The target was segregation and condensation protein B from Bacillus licheniformis. Its binding site combined helix, strand and loop residues, with hydrophobic side chains lying among charged ones.

Target sequence: MTLDIVNWKAIVEALLYAAGDEGLTKKQLLSVLEVDEAELLDIMLDVKETYEKEDRGIELVEYADTYMLSTKKEFAVYLKKLIEAPSKGLSQAALEVLAIVSYKQPITRAEVEEIRGVKSERILQSLVAKALLCEVGRADGPGRAILYGTTETFLEQFGLKTLEELPPLPENVEEDGVQEEADLFFENFNQTFEDLK

Starting binder, a 119-residue nanobody: EVQLLESGGGLVQPGGSLRLSCAASGRTFNIIYMAWFRQAPGKERELVSEIKLWGSTNYADSVKGRFTISRDNSKNTLYLQMNSLKPEDTAVYYCNALAPAETYAEKYWGQGTLVTVSS

In silico complex, binder last:
């Protein structure tokens, strides 16, 4: 019964690296690692401590029931020197959600999903875990849905002094092809950050 | 650290009008949302009207058609034009602003301005 040489930290690192932006839920980790909740907690605390050391450039982030790896904020100056767009490390889906929130905030998940035409819960959780979005309140009415908005970190990463530096949307986007509306937000957002060559 | 200062309250007869102002100062670049709330004596604070950064507005049913919210971003000032005032509009009116920080939302409130509607 010797299970004493399972390198849980390396396994979790590999899993989170493979999961990318979307991370892995607690439920997924319980299933894949085949451990109970108490064991998972101990494993994840050990993983977190490993990344808290000053010689690591990444950290473990948790939001809601999801874990992911992210770069540490103190290294942002070096990350910005990369010649790629401020969107580096974000999926196209994440950029679409960011664009929608930046123009429609405060906004609920259901409203984001209505515009995109697809489920967006994991993308929103990922963006909150990366501190690009935050919960800014609760909507009125039954359920009191979470409202999302952009953060100061979003402004810094995208090189904006204010949200008003984003180009205004054309006013008559009422035709309501849900995909067309999302494409418009995304295209308008991307024109601000178009290509540095 | 946003500061909000309301003005424009006062005593007015039923059917009259008032215009409330809320001047925002400090780090106003993060404000994504502003609103007017009101609180009548013995009642809970309630939303009157709200405006998003890009101009979308919403109104409580009790004030639709009588009140108009507007925002002048160049002056960082929120307005509430109140027409056809009724005694039930009597309350302290509060300006509210919402600005996200890194991982949470910061809510800012003014000190309030009293509106009294009576004969």
């Amino acid at each position: 019964m010797t299970l004493d040489i399972v390198n849980w930290k390396a396994i979790v690192e590999a899993l989170l690296y493979a999961a990318g932006d979307e991370g892995l839920t607690k439920k997924q980790l319980l299933s894949v690692l085949e451990v109970d909740e108490a064991e998972l907690l101990d494993i994840m605390l050990d993983v977190k401590e490993t990344y808290e050391k000053e010689d690591r450039g990444i950290e473990l982030v948790e939001y809601a029931d999801t874990y992911m790896l992210s770069t540490k904020k103190e290294f942002a100056v070096y990350l910005k020197k990369l010649i790629e767009a401020p969107s580096k490390g974000l999926s196209q889906a994440a950029l679409e959600v960011l664009a929608i929130v930046s123009y429609k905030q405060p906004i609920t998940r259901a409203e984001v999903e209505e515009i995109r035409g697809v489920k967006s819960e994991r993308i929103l959780q990922s963006l909150v875990a990366k501190a690009l979005l935050c919960e800014v309140g609760r909507a009125d009415g039954p359920g009191r849905a979470i409202l999302y908005g952009t953060t100061e970190t979003f402004l810094e990463q995208f090189g904006l002094k204010t949200l008003e530096e984003l180009p205004p949307l054309p006013e008559n986007v009422e035709e309501d092809g849900v995909q067309e509306e999302a494409d418009l937000f995304f295209e308008n957002f991307n024109q601000t950050f178009e290509d540095l060559k | 650290e946003v500061q909000l200062l309301e003005s424009g309250g006062g005593l007015v007869q039923p059917g009259g009008s008032l215009r409330l102002s809320c001047a925002a100062s400090g780090r106003t670049f993060n404000i994504i949302y502003m609103a007017w709330f009101r609180q009548a004596p013995g009642k809970e604070r309630e939303l009157v009207s709200e405006i998003k950064l890009w101009g979308s507005t919403n109104y409580a049913d009790s004030v639709k058609g009588r009140f108009t919210i507007s925002r002048d971003n160049s002056k960082n000032t929120l307005y509430l034009q109140m027409n056809s005032l009724k005694p039930e509009d009597t309350a302290v009116y509060y300006c509210n602003a919402l600005a996200p920080a890194e991982t949470y939302a910061e809510k800012y409130w003014g000190q309030g301005t009293l509106v009294t509607v009576s004969s």

Residues are numbered sequentially along each chain, not by an antibody scheme. The site comprised target residues S102 to P106, V136, and several positions from T150 to P168. Structures and outcomes alike were derived by computation, not by experiment. Each trial modified the best design so far, called the parent sequence, and was compared with it.

Trial 1 made Y33L in CDR1, and the binder was predicted to hold the target more tightly. Leucine lay against target P106, as tyrosine had. Binder I32 now also reached P106, and framework residue N73 packed against target E164. The smaller side chain may have let the loop settle more closely around the proline. Y33L was carried forward.

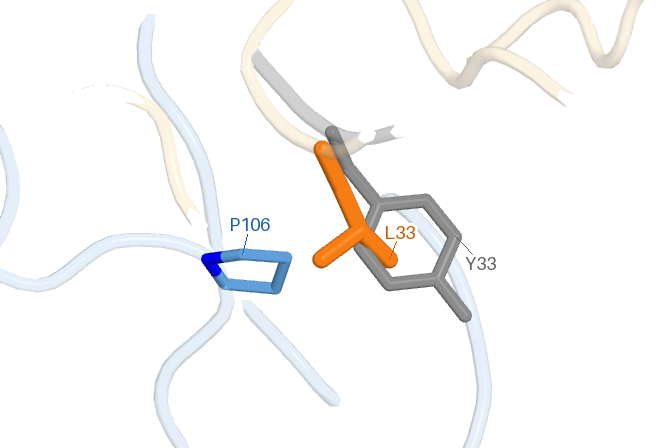
Y33L beside target P106, with the old side chain in gray, the new one in orange and the target in blue. The close-ups each come from a single predicted structure, whose polar contacts are dashed; the text counts only contacts that most of the models share.

With L53K in CDR2, the binder in trial 2 was expected to bind far less avidly. Leucine had rested against target L163 and E164, whereas the variant could not be placed reliably on the target. Although lysine might in principle pair with E164, nonpolar contact with L163 probably mattered more. L53 was retained.

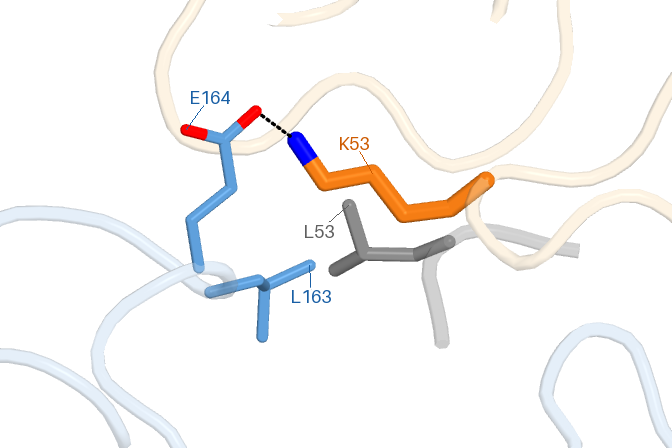
L53K with target L163 and E164.

Computation placed the trial 3 combination of F29G, L33S, W54F and L98W far below the parent sequence, and it was discarded. No dependable binding geometry emerged. The first three substitutions shrank side chains that had met target L155, P106 and Y103, respectively, while L98W added bulk beside target V136. Lost packing and crowding were both plausible causes.

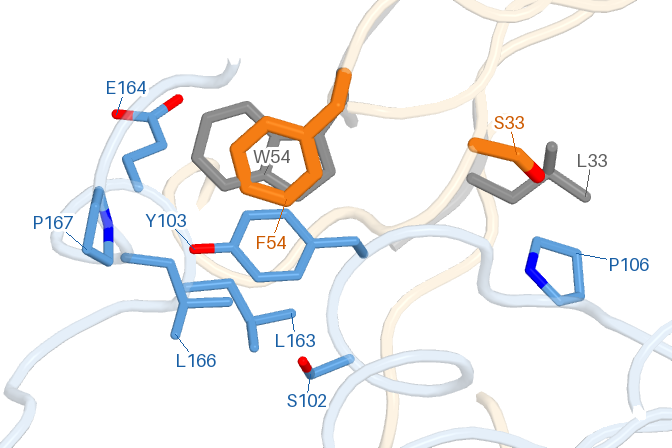
W54F and L33S with target residues including Y103, P106 and L166.

In trial 4, P100T in CDR3 left the nanobody a stronger predicted binder. Proline had contacted target V136 and T150. Threonine instead packed against C134 and T150 and formed a hydrogen bond to the T150 backbone, while binder A101 gained a backbone-to-backbone hydrogen bond with target E152. Threonine offers a hydroxyl and a less constrained backbone, which may have allowed these polar contacts. P100T joined the parent sequence.

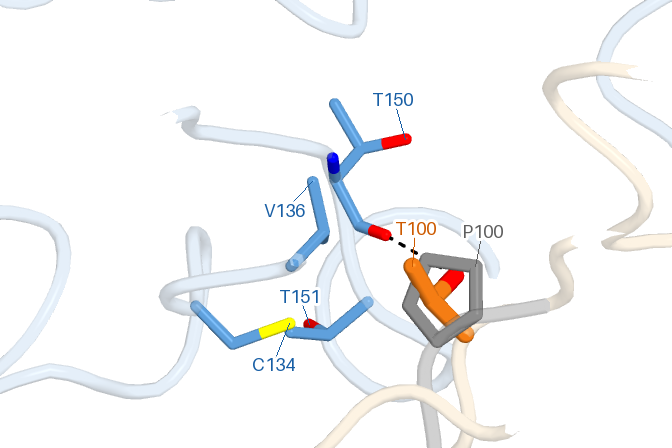
P100T with target C134, V136, T150 and T151.

As for I32Y, L33D, E102Q and Y104M in trial 5, the prediction was much looser binding, and none was kept. The variant's position on the target was uncertain. Binder E102 and Y104 had only grazed the surface, but I32 and L33 had both covered target P106. A bulky ring and a carboxylate at that nonpolar contact were the likelier causes, though neither was tested alone.

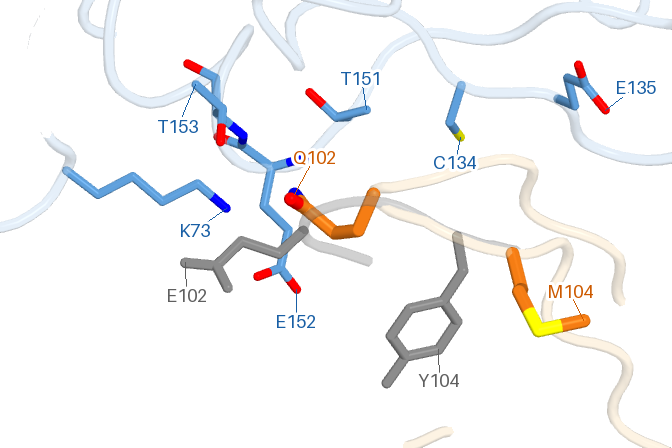
E102Q and Y104M, overlaid on the parent pose, with target residues including K73, C134 and E152.

With F29Q, I32Q, T100L and Y104W in trial 6, modelled binding was far less avid, and the set was dropped. No convincing complex was obtained. Glutamines replaced hydrophobic side chains that had met target L155 and V136, and leucine removed the hydroxyl beside target T150. These effects could not be separated from that of the larger ring at binder position 104.

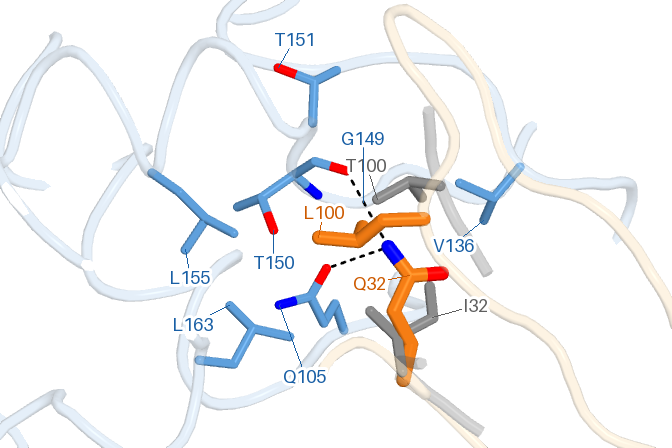
T100L and I32Q with target residues including Q105, V136 and T150.

The evaluation of I32L, L33Q, L53S and E102D in trial 7 put predicted binding well below that of the parent sequence, which was retained. The variant lacked a settled orientation. Polar residues replaced the leucines facing target P106 and L163, plausibly weakening both contacts, although the altered branching at binder position 32 and the shorter acid at 102 may have contributed.

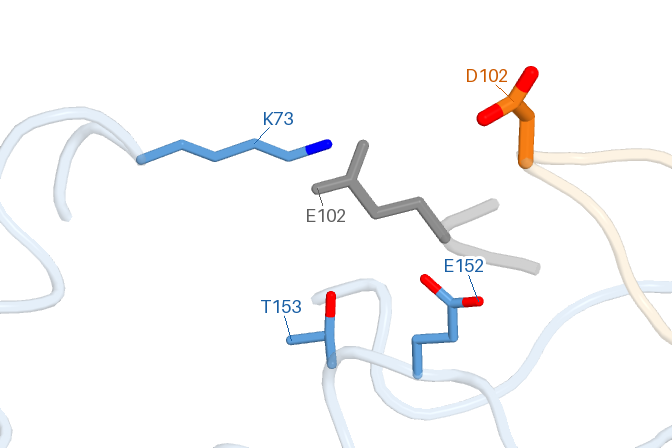
E102D, overlaid on the parent pose, with target K73, E152 and T153.

In trial 8, F29T, K52Y, T100S and Y104V made the design a much weaker predicted binder and were rejected. Its contacts could not be assigned reliably. In the parent sequence, K52 had hydrogen-bonded to the backbone of target K104 and P106 while lying along Q105 and P106. A rigid tyrosine might not reproduce that arrangement, but the loss of the binder's F29 ring was another plausible cause.

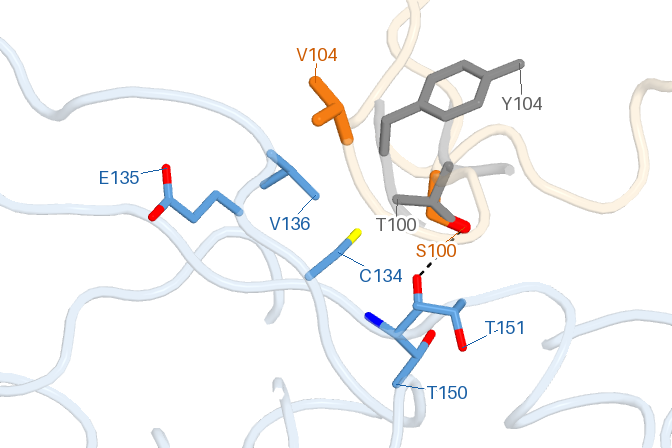
T100S and Y104V with target residues including C134, V136 and T150.

For F29L, N30D, I32V and L98N in trial 9, the computed hold on the target was far looser, so the parent sequence stood. No trustworthy placement was found. Binder positions 29 and 32 stayed hydrophobic but became smaller, asparagine replaced the leucine on target V136, and aspartate brought negative charge near target E152. Reduced packing and charge repulsion may have acted together.

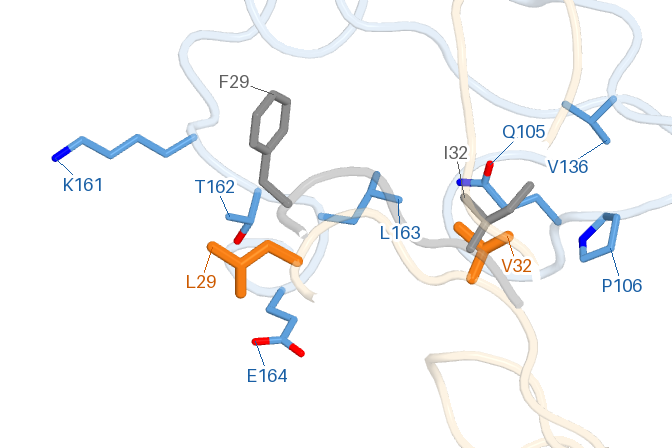
I32V and F29L with target residues including P106, V136 and T162.

With Y104L in CDR3, the trial 10 binder was predicted to bind less avidly, and the substitution was not kept. Tyrosine and leucine each made only glancing contact with target C134, so the contacts did not explain the decline.

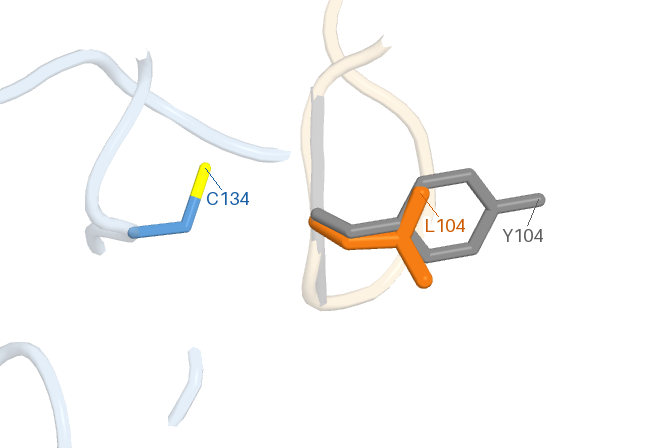
Y104L with target C134.

Modelling ranked F29R, L33S, K52N and A101G in trial 11 far below the parent sequence, and all were discarded. R29 exchanged packing against target E152, L155 and T162 for a salt bridge to E152 and a hydrogen bond to the K161 backbone. N52 bonded to the target Q105 backbone but lost lysine's packing and its bonds to K104 and P106. S33 and G101 preserved their predecessors' contacts. Elsewhere, binder N30 gained a hydrogen bond to target E152, and W54 lost contact with target P167. The new polar contacts apparently did not offset the losses.

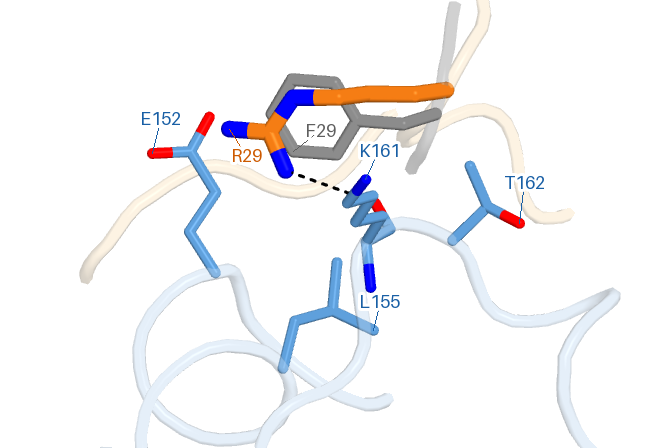
F29R with target E152, L155, K161 and T162.

In trial 12, A101L in CDR3 left predicted binding about as strong as before. Leucine kept the backbone-to-backbone hydrogen bond with target E152, an interaction that needs no particular side chain, which may explain the tolerance. The parent sequence was unchanged.

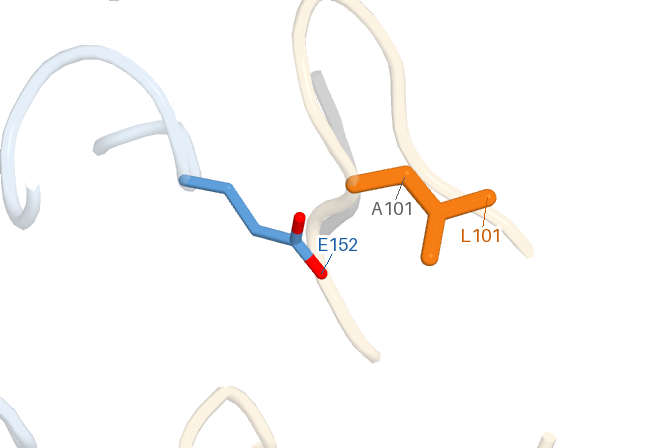
A101L with target E152.

In the case of W54I in CDR2, trial 13 predicted looser binding. Isoleucine still touched target Y103 and L166 but lost P167, P168 and the hydrogen bond to the S102 backbone. Binder N30 gained a hydrogen bond to target E152, and binder R71 a salt bridge to target E164. These seemingly did not replace the broad coverage of the indole ring, and W54 was retained.

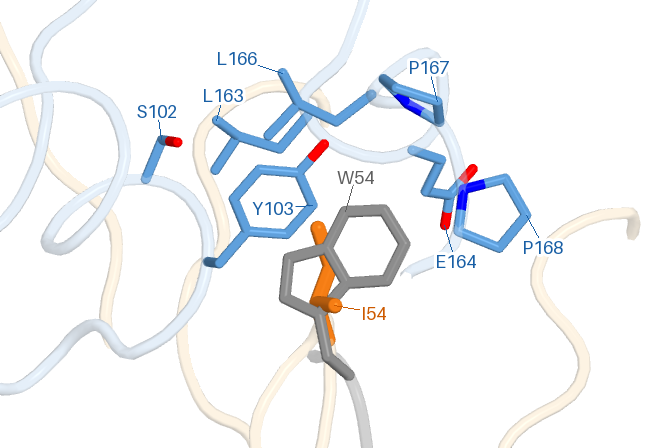
W54I with target residues including S102, Y103, L166, P167 and P168.

With N30G, S56D, A101L and Y104G in trial 14, the binder was expected to bind more avidly. In CDR2, D56 formed a salt bridge with target K104, where serine had made no persistent contact. G30 skimmed target L163 and E164 rather than the E152 region, and binder L101 and G104 had no lasting contacts. Binder F29 gained a backbone-to-backbone hydrogen bond with target L163, while K52 and L98 gained packing against target K104 and P106, respectively.

Target E152 lost its salt bridge to binder R27 and its backbone bond to position 101, and binder W54 lost its contacts with target S102 and P167. The new charge pair and the flexibility of glycine may have favored a shifted fit, but no single substitution could be credited. All four were carried forward.

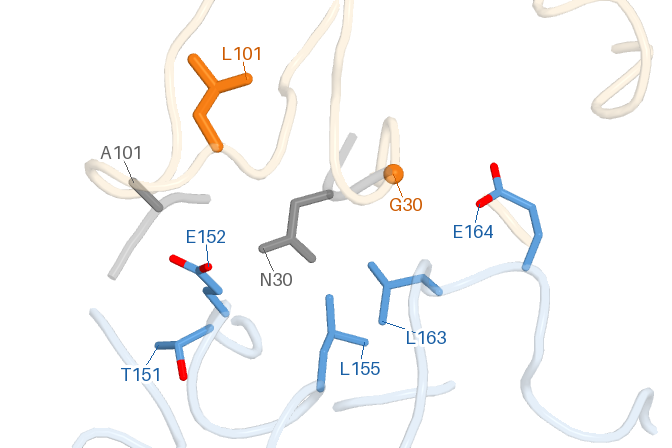
N30G and A101L with target T151, E152, L155, L163 and E164.

Computation placed F29R in CDR1, tested alone in trial 15, below the parent sequence. Arginine again paired with target E152 and bonded to the K161 backbone, but gave up packing against E152 and L155 and the backbone bond to L163. Binder W54 regained target P167, and binder N73 hydrogen-bonded to target E164. Aromatic packing appeared to suit this position better than a charge pair, and F29 was retained.

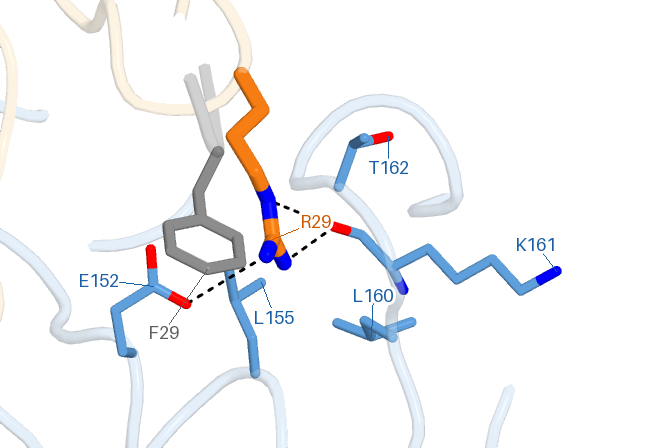
F29R with target E152, L155, L160, K161 and T162.

In trial 16, F29S, I32L, L33A and K52R left a far weaker predicted binder and were not adopted. The bound arrangement was unresolved. Serine and alanine removed much of the nonpolar surface facing target L155 and P106, a plausible cause, but the more conservative I32L and K52R could not be judged separately.

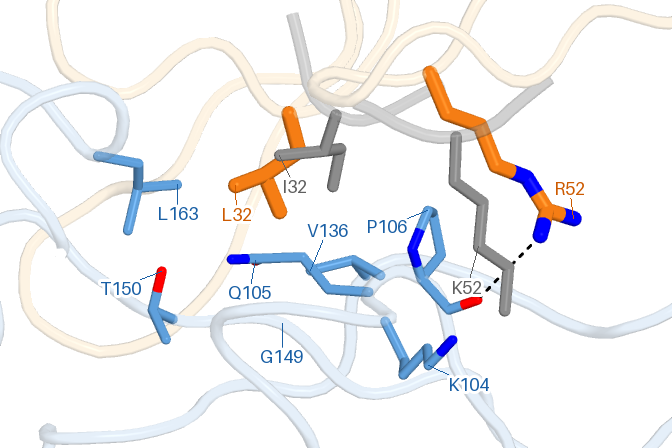
K52R and I32L with target residues including K104, Q105, P106 and V136.

The best design overall came from trial 14 and carried N30G, Y33L, S56D, P100T, A101L and Y104G. Its predicted binding was far better than that of the starting nanobody, and its interface was modelled with confidence.

Final sequence: EVQLLESGGGLVQPGGSLRLSCAASGRTFGIILMAWFRQAPGKERELVSEIKLWGDTNYADSVKGRFTISRDNSKNTLYLQMNSLKPEDTAVYYCNALATLETGAEKYWGQGTLVTVSS

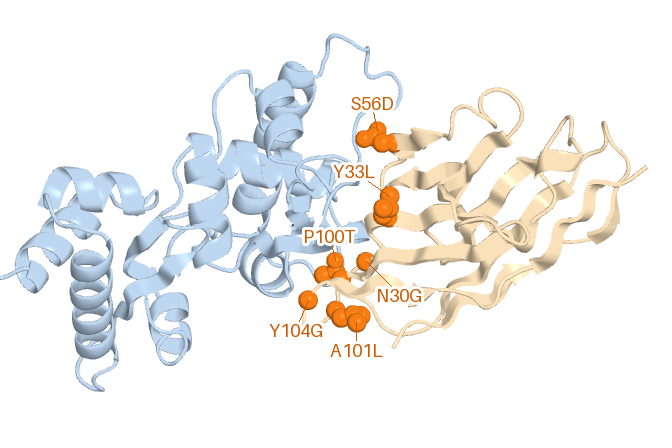
The final complex, with the target in pale blue, the binder in pale orange and side chains that differ from the start as orange spheres.

Overall, the predictions favored a binder with hydrophobic contacts from all three CDRs. These were an aromatic F29 against target L155, aliphatic I32, L33 and L98 around target P106 and V136, L53 against target L163, and a broad W54 ring across target Y103, L166 and P168. Single substitutions supported the choices at positions 29, 33, 53 and 54, whereas positions 32, 52 and 98 were changed only in combinations.

The favored polar residues were K52, bonding to the target backbone, an aspartate at 56 facing target K104, and threonine rather than proline at 100, although T100 was not among the final design's main contacts. Binder position 101 tolerated either alanine or leucine. The predictions disfavored positive charge at binder positions 29 and 53, isoleucine at 54, leucine at 104, and combinations that shrank the hydrophobic contact residues or made them polar.